Tuning a nanobody against the Sec7 domain of yeast SEC7

The target is the Sec7 domain of SEC7, an ADP-ribosylation factor guanine nucleotide-exchange factor from Saccharomyces cerevisiae. The site spans helices and neighbouring loops, mixing hydrophobic side chains with acids and amides. The binder is a 116-residue nanobody.

Target sequence: LKLRKTALSECIAIFNNKPKKAIPVLIKKGFLKDDSPISIAKWLLETEGLDMAAVGDYLGEGDDKNIAIMHAFVDEFDFTGMSIVDALRSFLQSFRLPGEGQKIDRFMLKFAERFVDQNPGVFSKADTAYVLSYSLIMLNTDLHSSQIKNKMSLQEFLENNEGIDNGRDLPRDFLEGLFNEIANNEI

Starting nanobody: QLQLVESGGGLVQAGGSMRLSCAASGSIRYFVMGWHRQAPGKQRELVAAIDDGDTEYDDSVKGRFTISRDNTKNTVYLQMNSLKVEDTAVYYCAREWGWSAPYPYWGQGTQVTVSS

Co-folded model of the target and the binder:
């Protein structure tokens, strides 16, 4: 147990520095069965001590293999019965979102697909959930960044989200509730 | 209601340069802003897009066109250099949540005509 913990800590250190180099070592040491997306995704989700930024950067890579790993990672989450904000909180506990907009986009597309699949009837389409999720991430950044002096108002948030539900507006009270939840509790 | 107003189009000779502007009536912060173009008889196609840190260009304009933004003026620009006749089109400004949003908000467009 002690020797296996030391071996794992060494693999974690390799992953935190150069994630792709860690995968063959994890297989050799028996921490991964193989390099399948599911195997890697479960290891990333279950392993404590991983650098959350390294996990986010690795999952956010645009290569087909990394996209498949990210999809498998998201598919391990159970968002059933959660609000979209609670689902985002749960999702973002395991890694740090990259700062690049195209990487954020890939995460939000898959998150929204999973959320809608698990919560039928909340949104008419995954497209609505994706757009709303993206806007909520940006709202969270706006309201809680010390670098932003003129914060987004509720009215601005409502206006910025006009038509996102298949050309129609989401209910005002629903959007206002989301705004207030994020304003009071940073994600 | 958001308004996107494009300006700067007109007639230019091949090899020339032109700068398009898109002024938004509201904040463009946090949005992906884009330029699309539609030549006669063709489908509207993405030319360039920008958010706070990333840009994307159609392969046909890489190295010739530069997209930029000024969040304090809520304005997006397209600098077009080494213009070709095939760049002739109506150029539209677009605002989107994210890079994959299905419902861009469109401007009215500005005509760019490149003569040989």
């Amino acid at each position: 147990l002690k020797l296996r913990k030391t071996a794992l800590s060494e693999c974690i250190a390799i992953f935190n520095n150069k994630p792709k180099k860690a995968i063959p070592v994890l297989i050799k040491k028996g921490f991964l069965k193989d390099d399948s997306p599911i195997s890697i995704a479960k290891w990333l989700l279950e392993t404590e001590g991983l650098d959350m930024a390294a996990v986010g950067d690795y999952l956010g890579e645009g290569d087909d293999k990394n996209i498949a790993i990210m999809h498998a990672f998201v598919d391990e989450f159970d968002f059933t019965g959660m609000s979209i904000v609670d689902a985002l909180r749960s999702f973002l506990q395991s890694f740090r979102l990259p700062g690049e907009g195209q990487k954020i986009d890939r995460f939000m597309l898959k998150f929204a697909e999973r959320f809608v699949d698990q919560n039928p009837g909340v949104f008419s389409k995954a497209d609505t959930a994706y757009v709303l999720s993206y806007s909520l991430i940006m709202l969270n950044t706006d309201l809680h960044s010390s670098q932003i002096k003129n914060k987004m108002s509720l009215q601005e948030f409502l206006e910025n989200n006009e038509g996102i539900d298949n050309g129609r507006d989401l209910p005002r009270d629903f959007l206002e509730g989301l705004f207030n939840e994020i304003a009071n509790n940073e994600i | 209601q958001l308004q996107l107003v494009e300006s700067g189009g007109g007639l230019v000779q091949a090899g020339g340069s032109m700068r398009l502007s898109c002024a938004a009536s509201g904040s463009i912060r946090y949005f992906v802003m884009g330029w699309h173009r539609q030549a006669p008889g063709k489908q509207r196609e993405l030319v360039a897009a920008i958010d706070d840190g990333d840009t994307e260009y159609d392969d046909s304009v890489k190295g010739r066109f530069t997209i930029s933004r000024d969040n304090t003026k809520n304005t997006v620009y397209l600098q077009m250099n080494s213009l070709k006749v095939e760049d002739t089109a109506v150029y539209y400004c677009a605002r989107e949540w994210g890079w994959s949003a299905p419902y861009p908000y469109w401007g009215q467009g500005t005509q760019v005509t490149v003569s040989s």

Every structure and binding change here is computed, with no confirmation by measurement. Residues are numbered sequentially along each chain, not by an antibody scheme.

At the start, the binder contacts the target through Tyr30 and Phe31 in its first binding loop, CDR1, Glu56 in CDR2, and Trp97, Trp99, Ser100, Pro102 and Tyr103 in CDR3. Each candidate is made from, and compared with, the incumbent, the best design so far.

Q: Do E56S and Y103N together strengthen or weaken the predicted complex?

A: They strengthen it, and both enter the incumbent. Binder Glu56 gives up a hydrogen bond to target Gln102, while Asn103 only grazes target Asn166, which the tyrosine packed against and hydrogen-bonded. Lost contacts do not explain a gain, and this candidate cannot separate the two mutations.

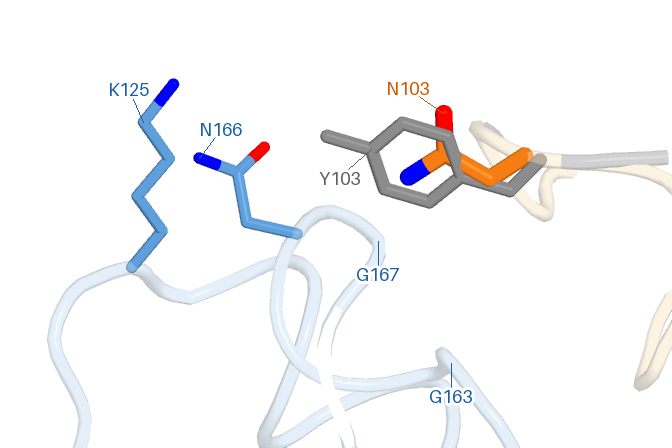
Y103N near target Asn166 and Gly167, with the old side chain gray, the new one orange and target residues blue. Dashes in these pictures mark polar contacts in a single prediction; the text counts only contacts that most of the models share.

Q: Does reverting with N103Y disrupt association with the target?

A: No, predicted association is about the same, and the incumbent stays. Binder Tyr103 regains its hydrogen bond and packing with target Asn166. Since this candidate differs from the start only by E56S, that mutation probably accounts for the earlier gain.

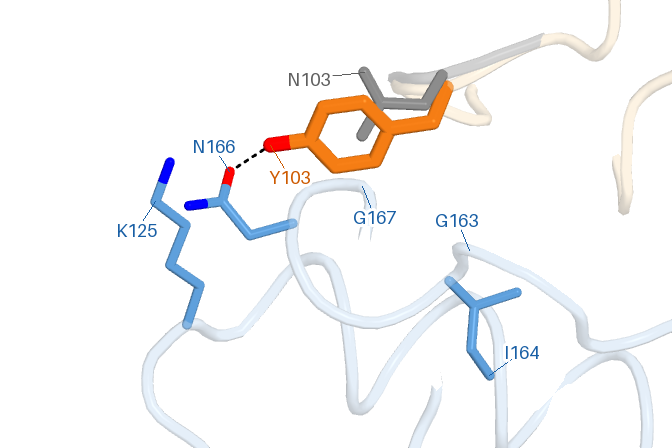
N103Y beside target Ile164, Asn166 and Gly167.

Q: With W99R and N103S, would the complex be more or less stable?

A: Far less stable, by prediction, with no reliable placement of the binder. Its Trp99 had rested against target Gly101, Gln102 and Asp105. A flexible, charged arginine may be a poor substitute for that flat ring, though N103S could contribute.

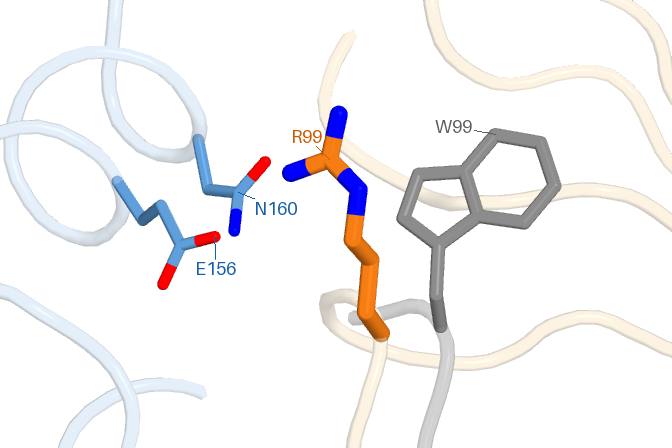
W99R with target Glu156 and Asn160, the old binder overlaid on the new pose.

Q: What is the best estimate for binding with F31S and D51Y?

A: Much weaker, by this estimate, and the binding geometry becomes uncertain. Binder Phe31 had packed against target Asn160, and Asp51 had brushed target Gly101 and Tyr134. Removing one ring may cost packing, and adding another may cause crowding. Either could be responsible.

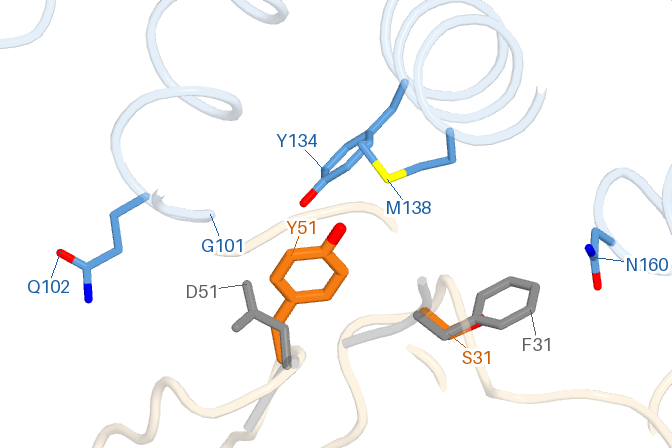
D51Y and F31S among target Gly101, Tyr134, Met138 and Asn160.

Q: Is complex formation favoured or disfavoured by W99N?

A: Strongly disfavoured, in the model. Binder Trp99 packed against target Gly101, Gln102 and Asp105, with backbone hydrogen bonds to Asp105 and Tyr130. Asparagine only skims these residues, and binder Trp97 and Ser100 each lose a hydrogen bond too. The large ring probably helps seat the whole loop.

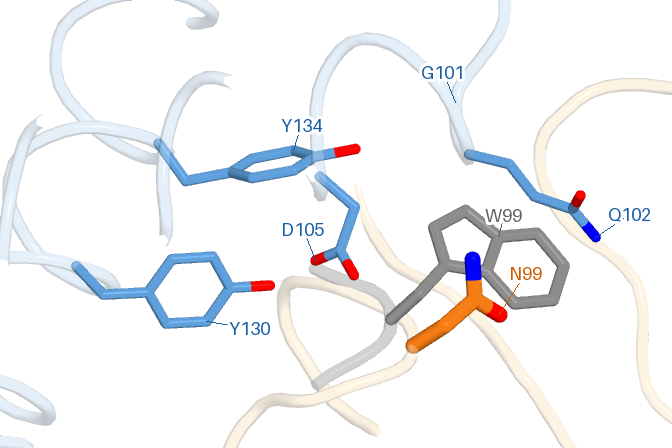
W99N facing target Gly101, Gln102, Asp105 and Tyr130.

Q: How do Y30L and W97F affect the thermodynamic favourability of binding?

A: It is predicted to fall sharply, and no dependable pose emerges. Binder Tyr30 had hydrogen-bonded to target Asp142, and Trp97 to target Asn161 and the Asn160 backbone. Both replacement side chains are smaller and cannot donate such bonds, but their shares of the loss are unresolved.

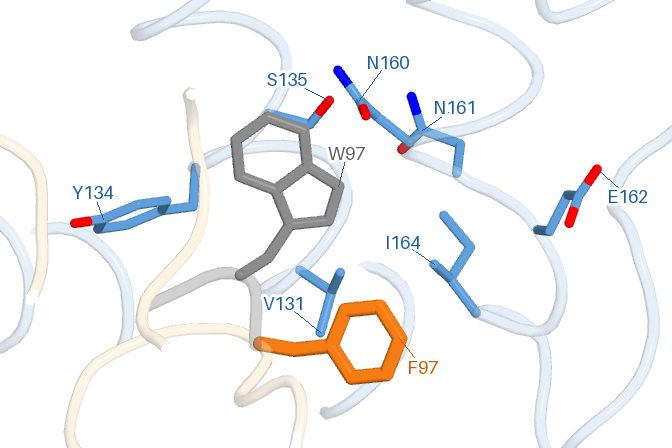
W97F amid target Val131, Tyr134, Asn160 and Asn161.

Q: Does G98F strengthen or weaken the complex?

A: It greatly weakens the modelled complex, leaving the binder's position uncertain. Binder Gly98 sits between the two tryptophans, just touching target Asp105, Tyr130 and Tyr134. There may be no room for a ring, or the loop may need glycine's backbone flexibility.

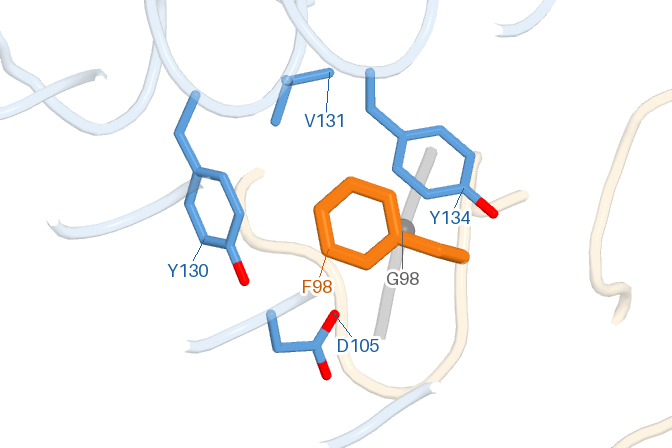
G98F near target Asp105, Tyr130, Val131 and Tyr134.

Q: Does W97F alone disrupt association?

A: Yes, severely, according to the prediction. Binder Trp97 lay against target Val131, Tyr134, Ser135, Met138 and Asn160, whereas phenylalanine packs only against Val131 and Ile164. The hydrogen bonds to target Asn160 and Asn161 vanish, and a new salt bridge from binder Arg29 to target Asp142 does not compensate. Tryptophan's breadth and ring NH both seem useful.

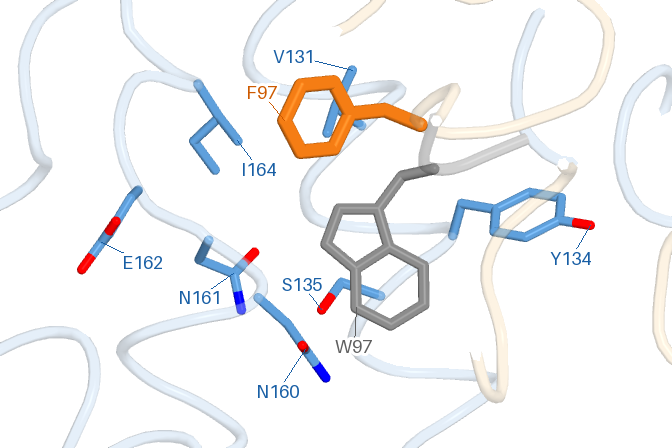
W97F with target Val131, Asn160, Asn161 and Ile164.

Q: If D54S went into the binder, would the complex be more or less stable?

A: Slightly more stable, as computed, so D54S joins the incumbent. Binder Asp54 lightly touched target Glu100, Gly101 and Gln102, while serine brushes only Gln102. Removing a negative charge near that glutamate may ease a mild repulsion.

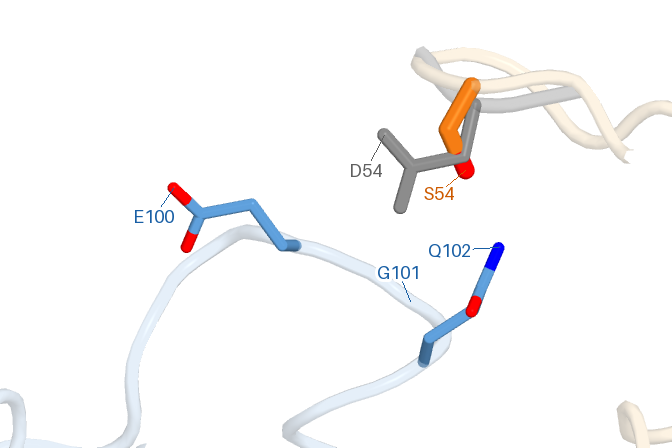
D54S beside target Glu100, Gly101 and Gln102.

Q: On this incumbent, is N103Y estimated to strengthen, weaken or preserve binding?

A: It weakens binding, by this estimate. Binder Tyr103 again packs against and hydrogen-bonds to target Asn166, which Asn103 hardly reaches. The contacts do not explain why a previously neutral mutation now hurts, a reminder that added contacts need not improve a design.

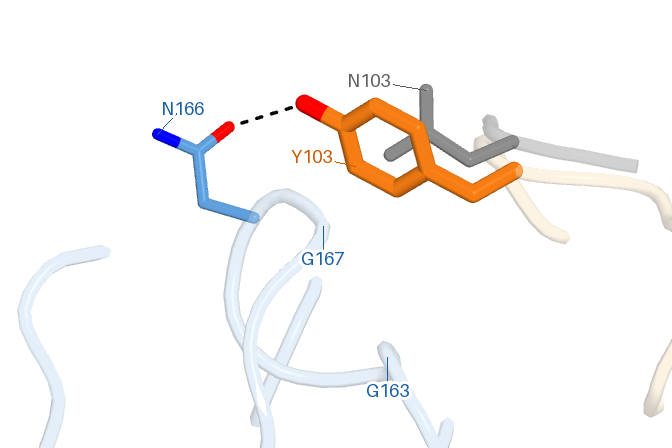
N103Y near target Gly163, Asn166 and Gly167.

Q: Do W97F and W99F together favour or disfavour complex formation?

A: They heavily disfavour it in the prediction. Binder Phe97 retains some packing but no hydrogen bonds to target Asn160 or Asn161, and Phe99 stops packing against target Asp105. Binder Ser100 also loses its hold on target Leu109 and Tyr130. Aromatic character alone appears insufficient, though W97F could explain the drop by itself.

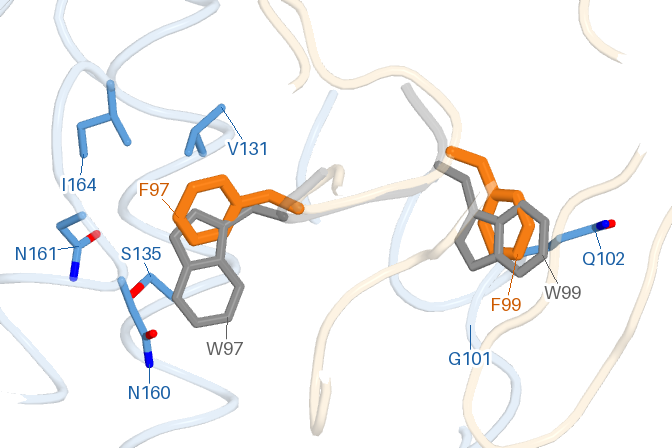
W97F and W99F with target Gly101, Gln102, Val131 and Asn160.

Q: What do W97M and S100N do to the favourability of binding?

A: The computed favourability goes down. Binder Met97 keeps much of the packing but loses target Met138 and the hydrogen bonds to Asn160 and Asn161. Binder Asn100 still bonds to target Asp105 and Tyr130, though it no longer packs against the latter. Flexible methionine may partly fill the tryptophan's space.

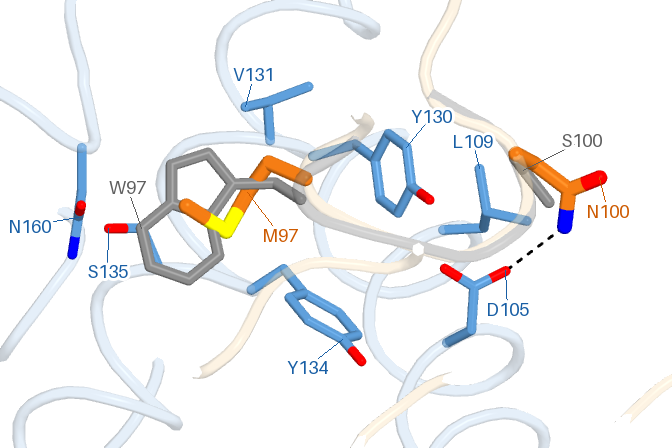
W97M and S100N among target Asp105, Tyr130, Tyr134 and Asn160.

Q: Do W97F and S100G strengthen or weaken the complex?

A: They weaken the predicted complex greatly. Binder Phe97 again lacks the tryptophan's hydrogen bonds. Gly100, having no hydroxyl, loses serine's bond to target Asp105, along with packing against Leu109 and Tyr130. Because W97F is so costly alone, the glycine's own effect is unclear.

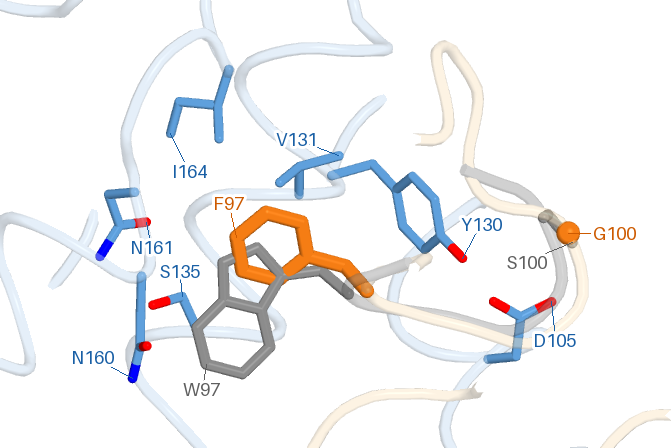
W97F and S100G with target Asp105, Tyr130, Val131 and Asn161.

Q: Does S56V disrupt association with the target?

A: No, modelled association is essentially unaffected, and the incumbent keeps Ser56. Serine and valine both merely graze target Gln102, suggesting that this peripheral position accepts either small, uncharged side chain.

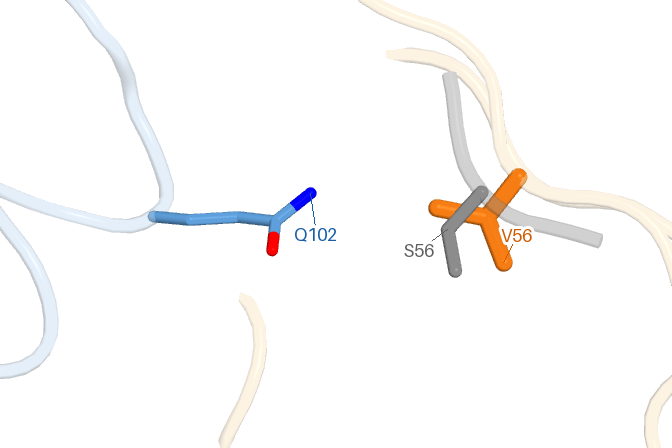
S56V next to target Gln102.

Q: Would T55E make the complex more or less stable?

A: About equally stable, by prediction, so it is not kept. Binder residue 55 makes only glancing contact with target Gln102 either way. A new hydrogen bond from binder Tyr105 to the backbone of target Glu162 brings no evident benefit.

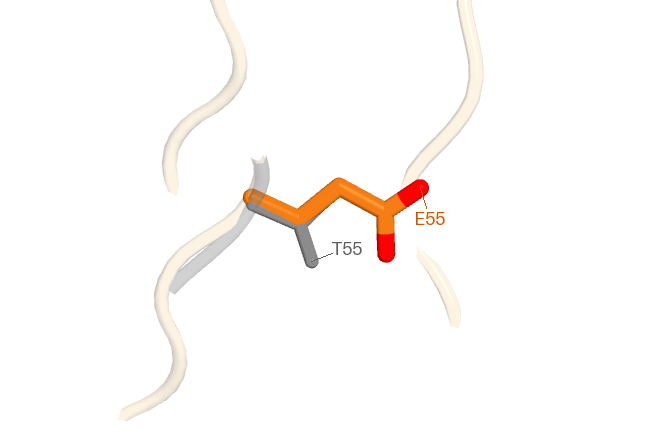
T55E, with no target residue close enough to draw.

Q: What is the best estimate for binding with E96R?

A: Stronger, by this estimate, and E96R enters the incumbent. Neither side chain holds a steady contact with the target, but binder Ala101 gains a backbone hydrogen bond to target Tyr130. The charge reversal may adjust the shape of CDR3 or better suit this acidic site, though the contacts establish neither.

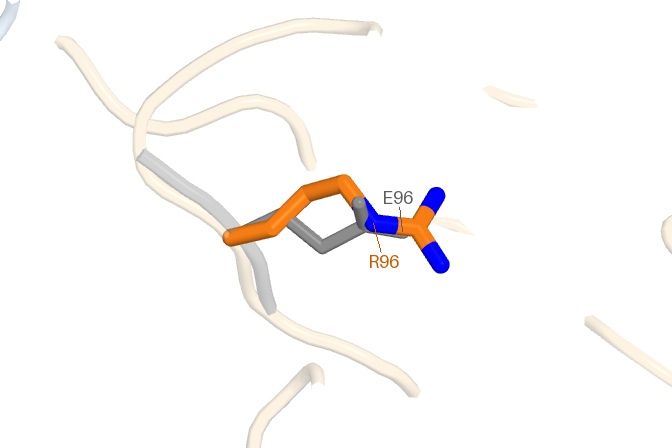
E96R, with no target residue within drawing range.

Q: Is complex formation favoured or disfavoured by W99F alone?

A: Slightly disfavoured, in the model. Binder Phe99 still packs against target Gly101 and Gln102 and keeps its backbone hydrogen bond to Asp105, losing only the packing on that aspartate. Set beside W99N, this suggests that an aromatic ring does most of the job here.

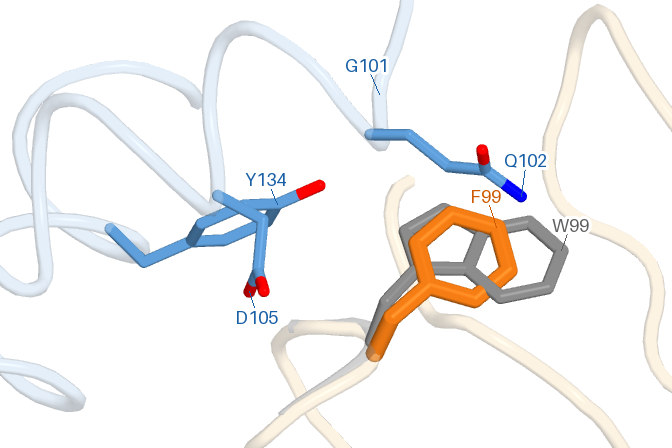
W99F facing target Gly101, Gln102, Asp105 and Tyr134.

Q: How does Y30F affect the favourability of binding?

A: It is predicted to go down. Binder Phe30 preserves the packing against target Met138, Asp142 and Met152, but cannot hydrogen-bond to Asp142. Since the mutation removes only a hydroxyl, that bond is the likely reason tyrosine does better.

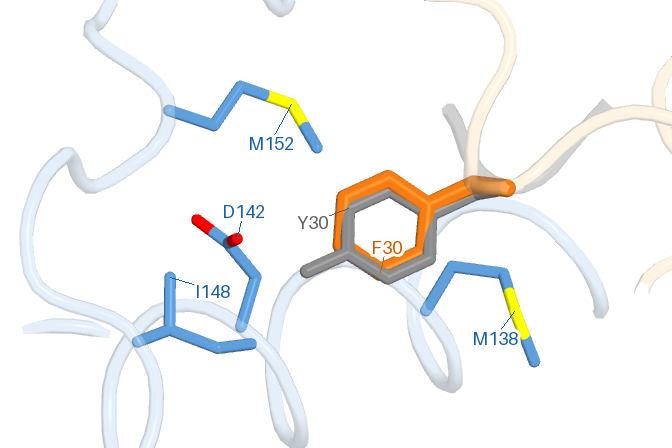
Y30F among target Met138, Asp142, Ile148 and Met152.

Q: Does S100N alone strengthen or weaken the complex?

A: It does neither appreciably in the prediction, so Ser100 stays. Binder Asn100 keeps a side-chain hydrogen bond to target Asp105, a backbone bond to Tyr130 and packing against Leu109, while shedding the backbone bond to Asp105 and packing on Tyr130. This tolerance points to W97M as the likelier liability in their earlier pairing.

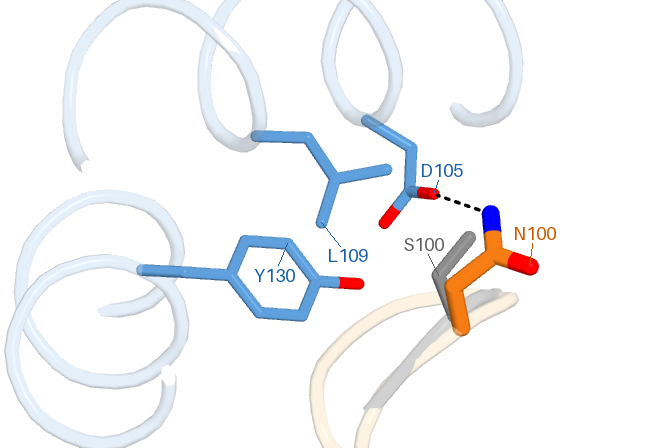
S100N beside target Asp105, Leu109 and Tyr130.

The best design overall carries D54S, E56S, E96R and Y103N. It is predicted to bind far better than the start, with a confidently modelled interface.

Final nanobody: QLQLVESGGGLVQAGGSMRLSCAASGSIRYFVMGWHRQAPGKQRELVAAIDDGSTSYDDSVKGRFTISRDNTKNTVYLQMNSLKVEDTAVYYCARRWGWSAPNPYWGQGTQVTVSS

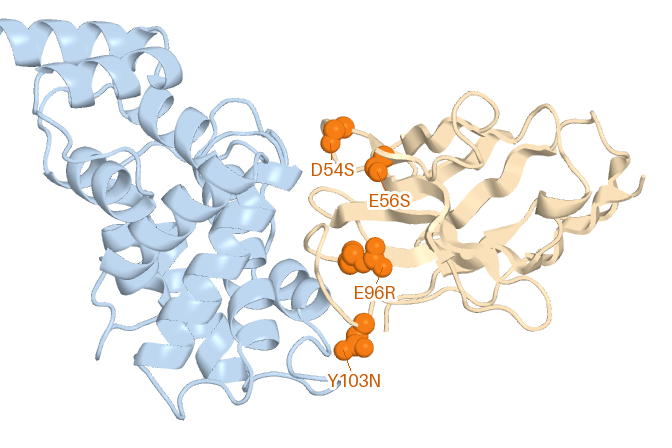
The final complex, with the target pale blue, the binder pale orange and the mutated side chains as orange spheres.

For this target, the predictions favour an interface carried by binder Trp97, Trp99 and Ser100, supported by Tyr30. Position 97 wants tryptophan, which covers the target patch around Val131, Tyr134 and Met138 while hydrogen-bonding to Asn160 and Asn161. Position 99 wants an aromatic ring against target Gly101 and Gln102, with tryptophan slightly ahead. Position 100 accepts serine or asparagine, both able to bond to target Asp105, and position 30 prefers tyrosine, whose hydroxyl reaches target Asp142.

Around that core, the predictions favour small, uncharged residues at binder positions 54 and 56 and arginine at 96, each replacing an acid. They argue against shrinking Trp97, putting bulk at Gly98, giving up the ring at 99, combining F31S with D51Y, or restoring Tyr103 merely for its extra contacts.